# Binding the sheet of an algal peptidylprolyl isomerase

How does a small protein grip a surface where oily and charged groups lie side by side? This site on a peptidylprolyl isomerase from *Emiliania huxleyi* mixes tyrosines and valines with lysines and arginines, so a binder must cover nonpolar surface while accommodating the charges. Every structure and binding outcome here is a computer prediction, judged by a model's scoring of the interface rather than by experiment.

Target: TAPGFKYKFLREGGGEKPQPFQKVFVHYTGYLTDGTRFDTSYKPSYKADLKGAEEPFGFRLNKGKVISGWEGIVSGMTVGQRVVVYIPPEYAYGEQGAGSKIPPNSPLVFYMELVKL

Starting binder, 85 residues: MSFEELLKKFEYLEFVSDSPVHIHEEGDEMLLIFVVNGDLEVYEVEKMEVLSEEENRTIYKFKTKDGRTIILVKEGNRVFRRVEN

Computed backbone of the complex, before any changes:
């Protein structure tokens, strides 16, 4: 892993490892280092029906759809694994930050589960 | 228990200046997540007890699944902890 990038696996998955460019589905909760939860897949979006509010987030690996820290950690996971990861800003949103929720130069902490492929 | 009594009882509480605690309670997990000096420390929590709750200070006792006890004091922006075992 890159310098400053730290992680701890909580569960052995035992499932398949994703292939390059494969669509993957994750559950996650993201935190700033001040304790602020800035995003989670465990709460409903306004587009989810009431019944299915906690849908995993799907994205295709290696297509630049997510921060590079996610690319690094998810590509090394197997289905069923759960991880806590610390991502330095250069592998997250860098000097620009993201919107109103993620200030410039913010390291991020994520809890992540690779749910399915 | 008052903060002064807690300090006397535990003598030393480690100040965790750059690592506010992250109490994670999603995905059927309860975790304490610390970032201390660039290192990630994660504890799986079996149970949590609030020992004291005052205007600017909350004291928690956590029992971890691996048998440790964590005393956590949040006071404004400051976080102090003691990890036993």
């Amino acid at each position: 892993t890159a310098p400053g990038f730290k992680y701890k696996f909580l569960r052995e998955g035992g499932g398949e490892k994703p292939q390059p460019f494969q669509k993957v589905f994750v559950h996650y909760t993201g935190y700033l280092t001040d304790g602020t939860r800035f995003d989670t897949s465990y709460k409903p979006s306004y587009k989810a029906d009431l019944k299915g509010a906690e849908e995993p987030f799907g994205f295709r690996l290696n297509k630049g759809k997510v921060i590079s820290g996610w690319e690094g950690i998810v590509s090394g996971m197997t289905v069923g694994q759960r991880v806590v990861v610390y991502i330095p800003p250069e592998y997250a949103y860098g000097e620009q930050g993201a919107g109103s929720k993620i200030p410039p130069n913010s390291p991020l902490v994520f809890y992540m589960e690779l749910v399915k492929l | 228990m008052s903060f002064e009594e807690l300090l006397k009882k535990f003598e030393y509480l480690e100040f965790v200046s750059d690592s506010p605690v992250h109490i994670h309670e999603e995905g059927d997990e309860m975790l304490l997540i610390f970032v201390v000096n660039g290192d990630l420390e994660v504890y799986e929590v079996e149970k949590m007890e609030v020992l004291s709750e005052e205007e600017n200070r909350t004291i928690y006792k956590f029992k971890t699944k691996d048998g440790r006890t964590i005393i956590l004091v949040k006071e404004g922006n400051r976080v102090f902890r003691r990890v036993e075992n």

Each design changes the running best, initially this starting binder, and is compared with it. Swapped residues always belong to the binder.

## The first strand and the loop after it

What happens with leucine in place of His24 and alanine in place of Val35? His24, on strand 1, hydrogen-bonds to target Tyr31 and lies against it and Tyr111; Val35, on strand 2, touches target Tyr86. The modelled interaction gets much weaker, and the start stays the running best. Leucine reaches both tyrosines but cannot hydrogen-bond, and alanine makes no steady contact. Either loss could be responsible.

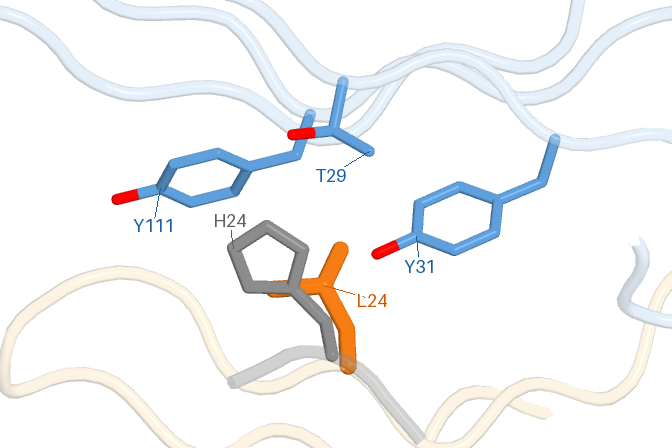
Leucine in place of His24 near target Thr29, Tyr31 and Tyr111, with the old side chain gray, the new one orange and target residues blue. In every panel, a dashed line is a polar contact in that particular model; the text follows the consensus of the predictions, so the two can differ.

How does aspartate in place of Glu26 fare? This loop glutamate hydrogen-bonds to target Thr29, forms a salt bridge with Arg37 and rests on Tyr42. The design is predicted to bind better and becomes the running best. Aspartate keeps those contacts, while binder Glu29 gains a hydrogen bond to target Tyr111. The shorter acid may hold the same partners with less flexibility to surrender.

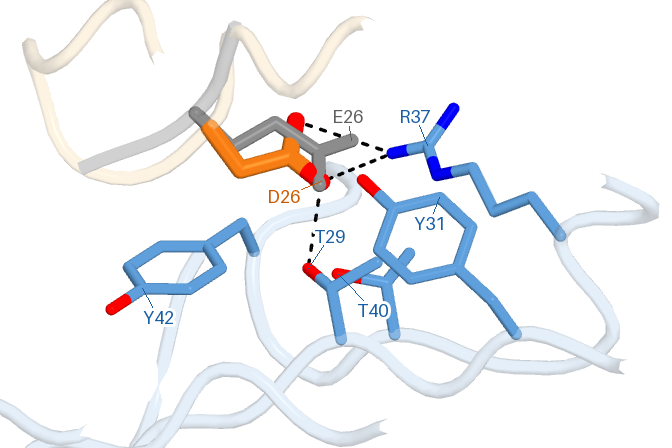
Aspartate in place of Glu26 near target Thr29, Arg37 and Tyr42.

What about phenylalanine in place of His22? On strand 1, the histidine touches target Tyr31, Thr33 and Gly35 and hydrogen-bonds to the backbone of Leu32. Predicted binding is about the same, so the swap is set aside. Phenylalanine gives up the hydrogen bond and adds target Val109, perhaps an even trade.

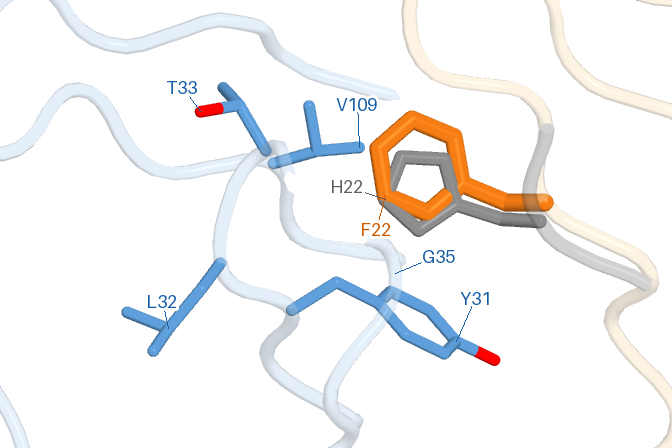
Phenylalanine in place of His22 near target Tyr31, Thr33, Gly35 and Val109.

## Across the binder's sheet

What follows from tyrosine in place of Leu31? This strand 2 leucine nestles against target Leu10 and Tyr111. The swap is predicted to destabilize the complex greatly and is dropped. Tyrosine touches the same residues, but the binder shifts, and its Asp26 loses target Thr29, Arg37 and Tyr42. The ring is probably too bulky for this space.

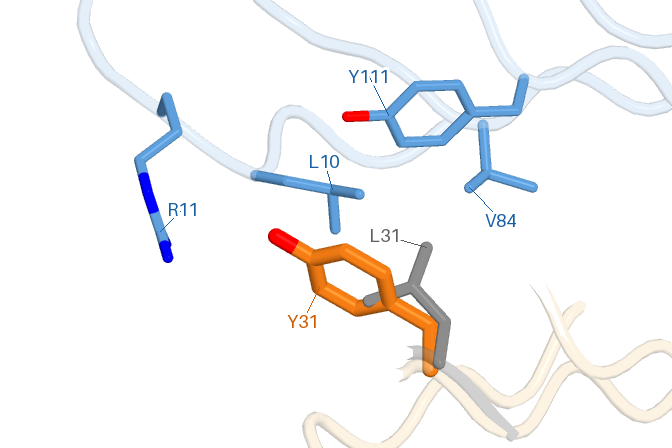
Tyrosine in place of Leu31 near target Leu10, Val84 and Tyr111.

How does a design fare with isoleucine in place of Val21, glutamine in place of Asp26, methionine in place of Leu40 and arginine in place of Glu44? Val21 has no steady contact, and Asp26 holds target Thr29, Arg37 and Tyr42. On strand 3, Leu40 lies against target Lys6, Tyr7, Val84 and Val85, and Glu44 pairs with Arg11.

The design is far inferior by the score and is discarded. Isoleucine grazes target Gly35, and methionine keeps leucine's partners. Glutamine retains only target Tyr42, while arginine trades the salt bridge for a hydrogen bond to the backbone of target Leu10. Removing acids that face arginines is a plausible cause, though no swap is isolated.

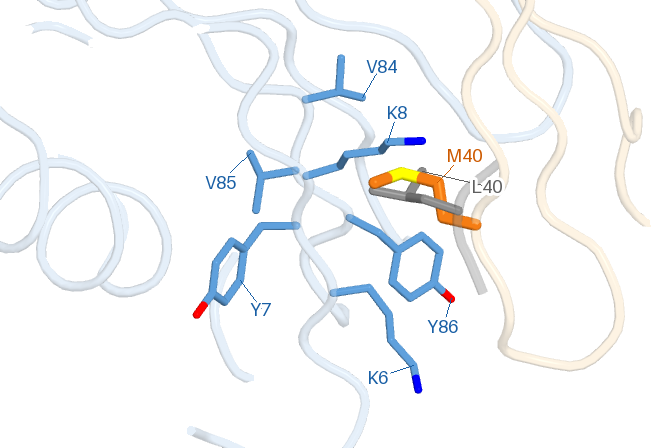
Methionine in place of Leu40 near target Lys6, Tyr7, Val84 and Val85.

What comes of tyrosine in place of His24, leucine in place of Val35, glycine in place of Asp39 and isoleucine in place of Glu44? The old residues respectively hydrogen-bond to target Tyr31, touch Tyr86, and form salt bridges with Lys6 and Arg11. The set is computed to be highly unfavorable and is dropped. The model finds no reliable placement for the binder, so new contacts are unknown. Lost charge pairing and crowding are both possible.

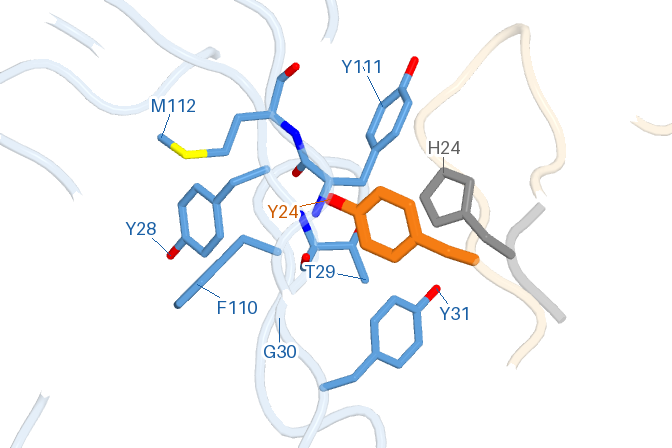
Tyrosine in place of His24, overlaid on the earlier design's pose near target Thr29, Tyr31 and Tyr111.

And leucine in place of both Pro20 and Asp26, methionine in place of Ile33 and phenylalanine in place of Glu44? Pro20, on strand 1, touches target Asp34; Ile33, on strand 2, touches Val84; the acids pair with target Arg37 and Arg11. This design is predicted to bind far worse and is not kept. Its position on the target is uncertain, but oily side chains cannot replace salt bridges, which may contribute.

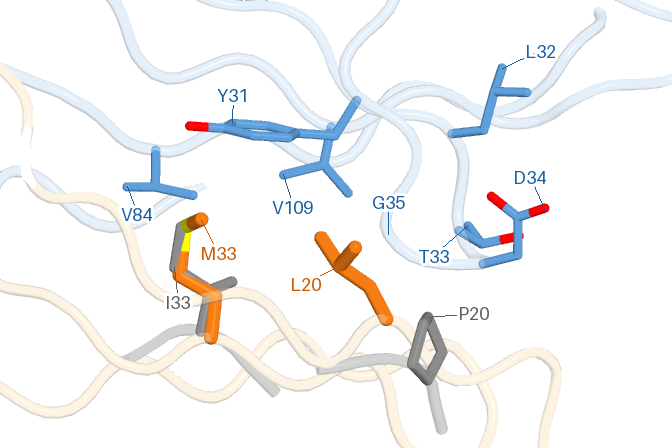
Leucine in place of Pro20 and methionine in place of Ile33, near target Thr33, Asp34 and Val84.

## The central strands and their charged rim

What is the effect of phenylalanine in place of Leu40 and arginine in place of Lys65? Leu40 covers the patch around target Val84, while Lys65, in a loop, sits near the like charge of target Arg11. The modelled interaction is essentially unchanged, and the running best stands. The ring adds target Tyr86, and arginine remains close to Arg11. Binder Ile33, Val35 and Gly38 also gain contacts, without evident benefit.

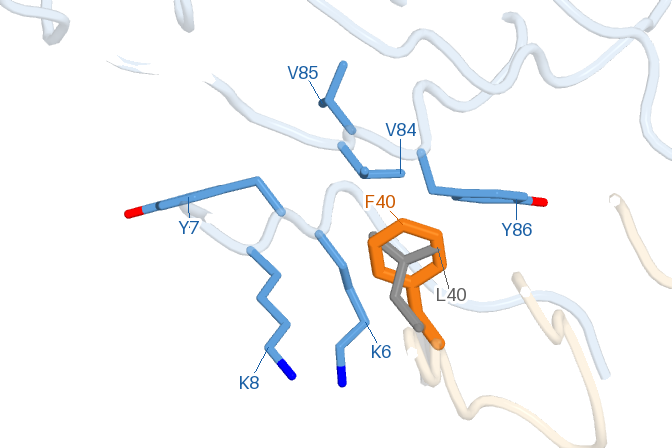
Phenylalanine in place of Leu40 near target Lys6, Val84 and Tyr86.

How does methionine in place of Leu31 compare? The leucine sits against target Leu10 and Tyr111. The swap is computed to be unfavorable and is dropped. Methionine keeps both partners, so the contacts do not explain the result. Considering tyrosine too, this spot may prefer leucine's compact, branched shape.

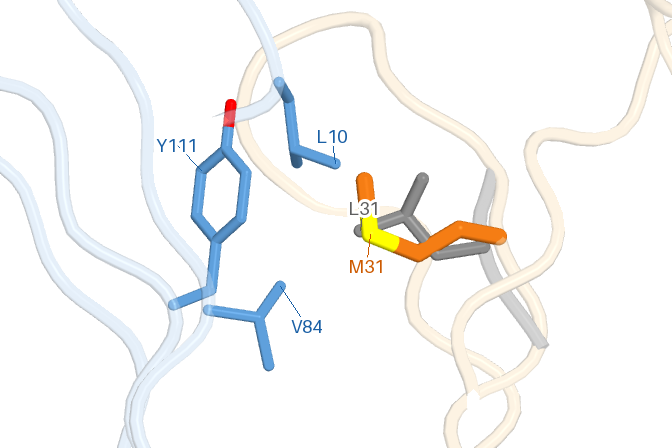
Methionine in place of Leu31 near target Leu10, Val84 and Tyr111.

What results from glutamine in place of Glu29, histidine in place of Leu40, proline in place of Glu44 and arginine in place of Lys65? Glu29, in a loop, forms salt bridges with target Arg11 and Arg82 and hydrogen-bonds to Tyr111. Leu40 covers target Val84, Glu44 pairs with Arg11, and Lys65 lies near it. The modelled interaction gets far weaker, and the set is discarded. No dependable pose emerges. Target Arg11 loses its acidic partners and proline may distort strand 3, but the causes cannot be separated.

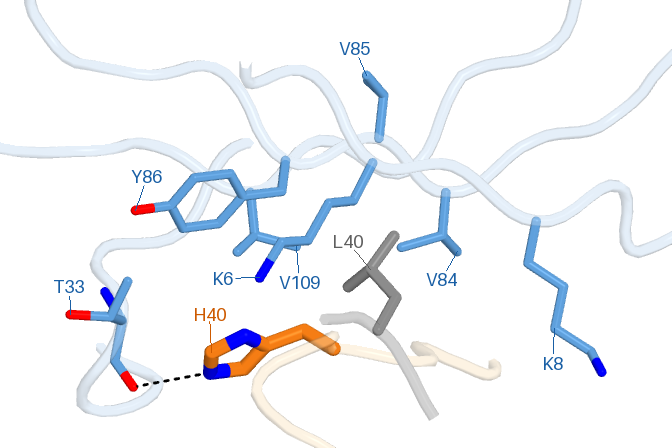
Histidine in place of Leu40 near target Lys6, Val84 and Tyr86.

What does tyrosine in place of Leu40 do? The leucine touches target Lys6, Tyr7, Val84 and Val85. The swap is predicted to destabilize the complex and is not kept. Tyrosine exchanges target Val85 for Tyr86 and hydrogen-bonds to the backbone of Tyr7, Lys8 and Val84, while binder Val42 stops resting against target Lys8. Since the phenylalanine design held level, burying the hydroxyl may cost more than its bonds repay.

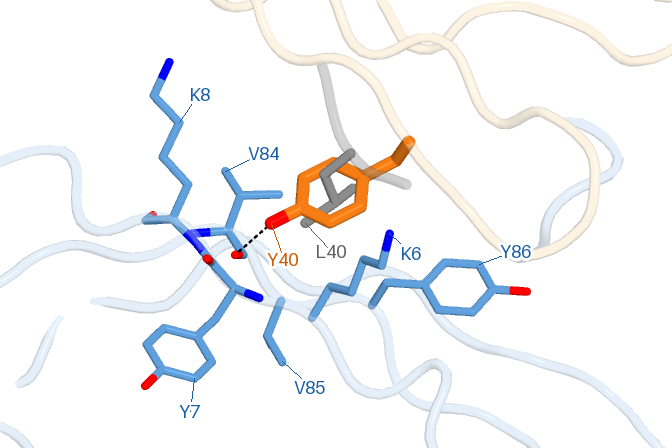
Tyrosine in place of Leu40 near target Tyr7, Lys8, Val84 and Tyr86.

How about asparagine in place of Gly27 and alanine in place of Leu40? The loop glycine's backbone hydrogen-bonds to target Arg82, and the leucine covers the Val84 patch. The pair is inferior by the score and is dropped. Asparagine loses the Arg82 bond but touches target Tyr42 and hydrogen-bonds to Tyr111 and Glu113. Alanine only brushes target Val84 and Tyr86. An underfilled patch is a likely cost, though asparagine may share the blame.

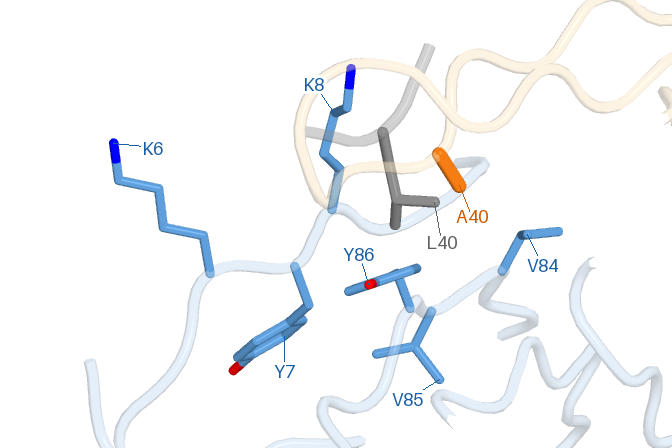
Alanine in place of Leu40 near target Lys6, Val84 and Tyr86.

What happens with glutamate in place of Asp26, proline in place of Glu29, phenylalanine in place of Glu44 and leucine in place of Lys65? Asp26 pairs with target Arg37, Glu29 with Arg11 and Arg82, and Glu44 with Arg11, which Lys65 also approaches. The design is predicted to bind much worse and is discarded. The model cannot place it with confidence. Removing the lysine's repulsion apparently cannot offset the other swaps, which again strip target Arg11 of its acids.

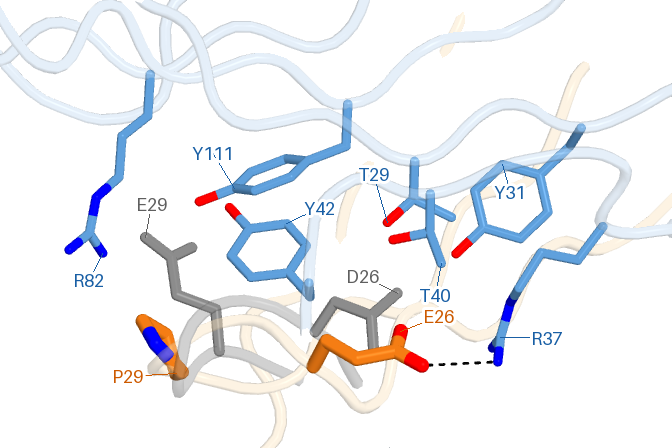
Glutamate in place of Asp26 and proline in place of Glu29, near target Thr29, Arg37, Arg82 and Tyr111.

## In and around the first strand

What comes of proline in place of Ser17, glycine in place of Pro20, phenylalanine in place of His22 and isoleucine in place of Val83? Ser17, in a loop, and Val83, on strand 7, have no steady contacts. Pro20 touches target Asp34, and His22 lies by target Tyr31, bonded to the Leu32 backbone.

The set is predicted to stabilize the complex and becomes the running best. Pro17 and Ile83 make no steady contact, Gly20 skims target Thr33, and Phe22 again adds target Val109. Phenylalanine alone changed little, so the other swaps or the combination presumably matter. The contacts offer no clear explanation.

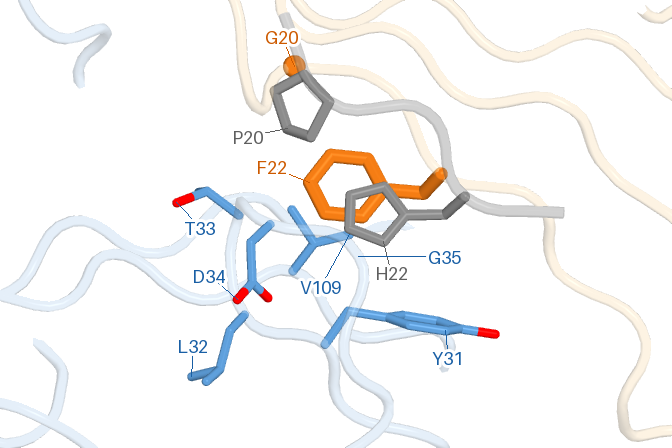
Phenylalanine in place of His22 and glycine in place of Pro20, near target Tyr31, Thr33, Asp34 and Val109.

How do leucine in place of Phe15 and glycine in place of Val21 fare? Phe15, in a loop, has no steady contact, and Val21 now grazes target Gly35. The modelled interaction gets stronger, making this the running best. Leu15 has no steady partner and Gly21 only brushes target Thr33. However, binder Pro17 now forms a backbone hydrogen bond to target Thr33 and rests on Pro107. Together the swaps may let this loop settle against the target.

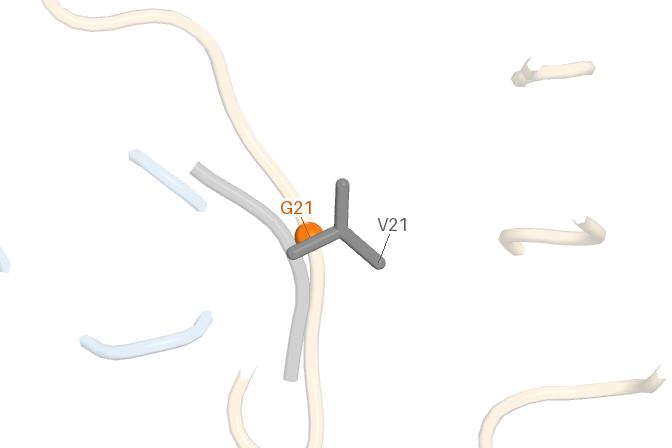
Glycine in place of Val21, with no target residue near enough to draw.

What about lysine in place of Phe22, arginine in place of Leu31, histidine in place of Leu40 and alanine in place of Val42? The first three cover target Tyr31, Leu10 and Val84 respectively. Val42, on strand 3, touches target Lys8 and Val84 and makes a backbone hydrogen bond to Lys8. The set is computed to be very unfavorable and is dropped. No trustworthy pose results. Trading nonpolar packing for positive charge on an already basic surface is a likely problem.

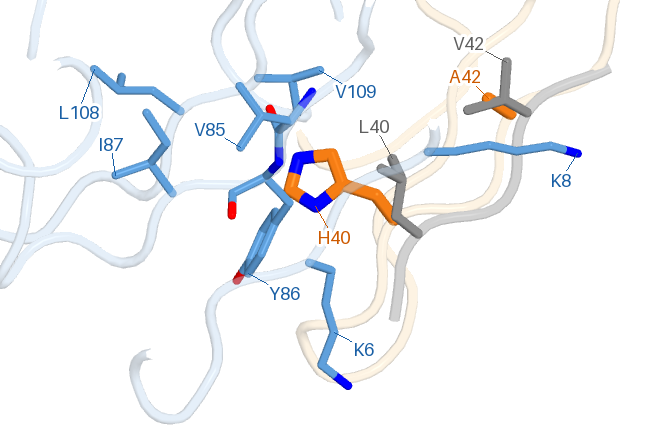
Histidine in place of Leu40 and alanine in place of Val42, overlaid on the earlier design's pose near target Lys6, Lys8 and Tyr86.

What does proline in place of Gly27 do? The glycine's backbone hydrogen-bonds to target Arg82. Predicted binding stays about level, and the running best is retained. Proline loses that bond but leans on target Tyr42 and Tyr111, while binder Asp28 gains a salt bridge with target Arg82. These changes may balance out.

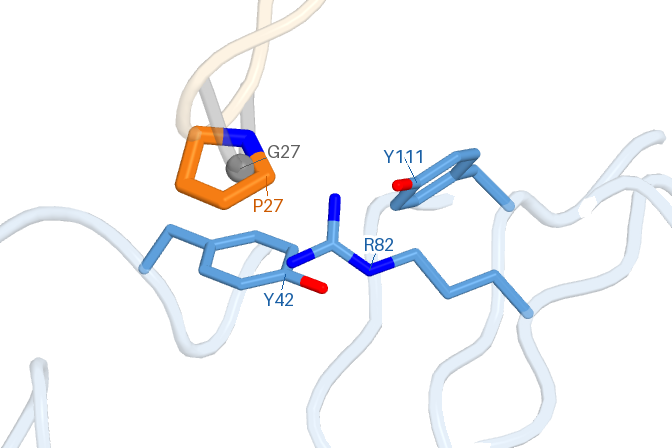
Proline in place of Gly27 near target Tyr42, Arg82 and Tyr111.

## The whole interface

The overall best carries Leu15, Pro17, Gly20, Gly21, Phe22, Asp26 and Ile83. It is predicted to bind far better than the start, with a confidently modelled interface.

Final binder: MSFEELLKKFEYLELVPDSGGFIHEDGDEMLLIFVVNGDLEVYEVEKMEVLSEEENRTIYKFKTKDGRTIILVKEGNRVFRRIEN

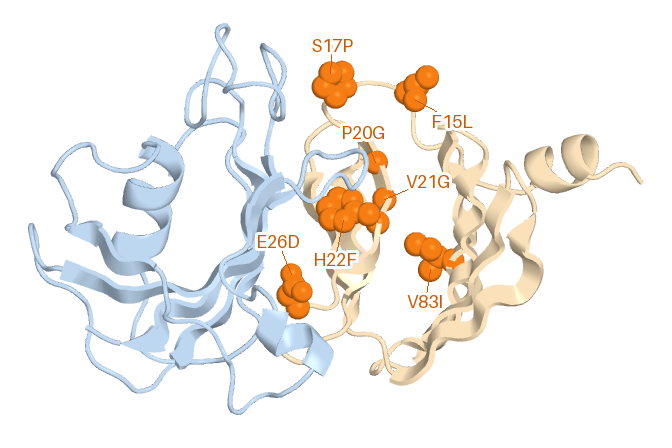
The final complex, with the target pale blue, the binder pale orange and side chains that differ from the start as orange spheres.

The predictions favor a fitted nonpolar center. Binder position 31 does best with leucine against target Leu10 and Tyr111. Position 40 suits leucine, and apparently phenylalanine, over target Val84. Binder Ile33, Val35 and Val42 extend this surface, and His24 hydrogen-bonds to target Tyr31, though none was tested alone. Position 22 accepts histidine or phenylalanine, and position 27 glycine or proline.

Around that center, the predictions favor acids facing the target's positive charges. The clearest case is binder Asp26, preferred over glutamate beside target Arg37. Combined swaps also support keeping binder Glu29 by target Arg11 and Arg82, Glu44 by Arg11, and Asp39 by Lys6. Binder Pro17 with glycines at 20 and 21 accompanies added contact at target Thr33 and Pro107.

They argue against tyrosine or methionine at binder position 31, tyrosine at 40 and, less certainly, alanine at 40, removing the acids or putting positive charge in the center. Extra contacts alone do not ensure better predicted binding.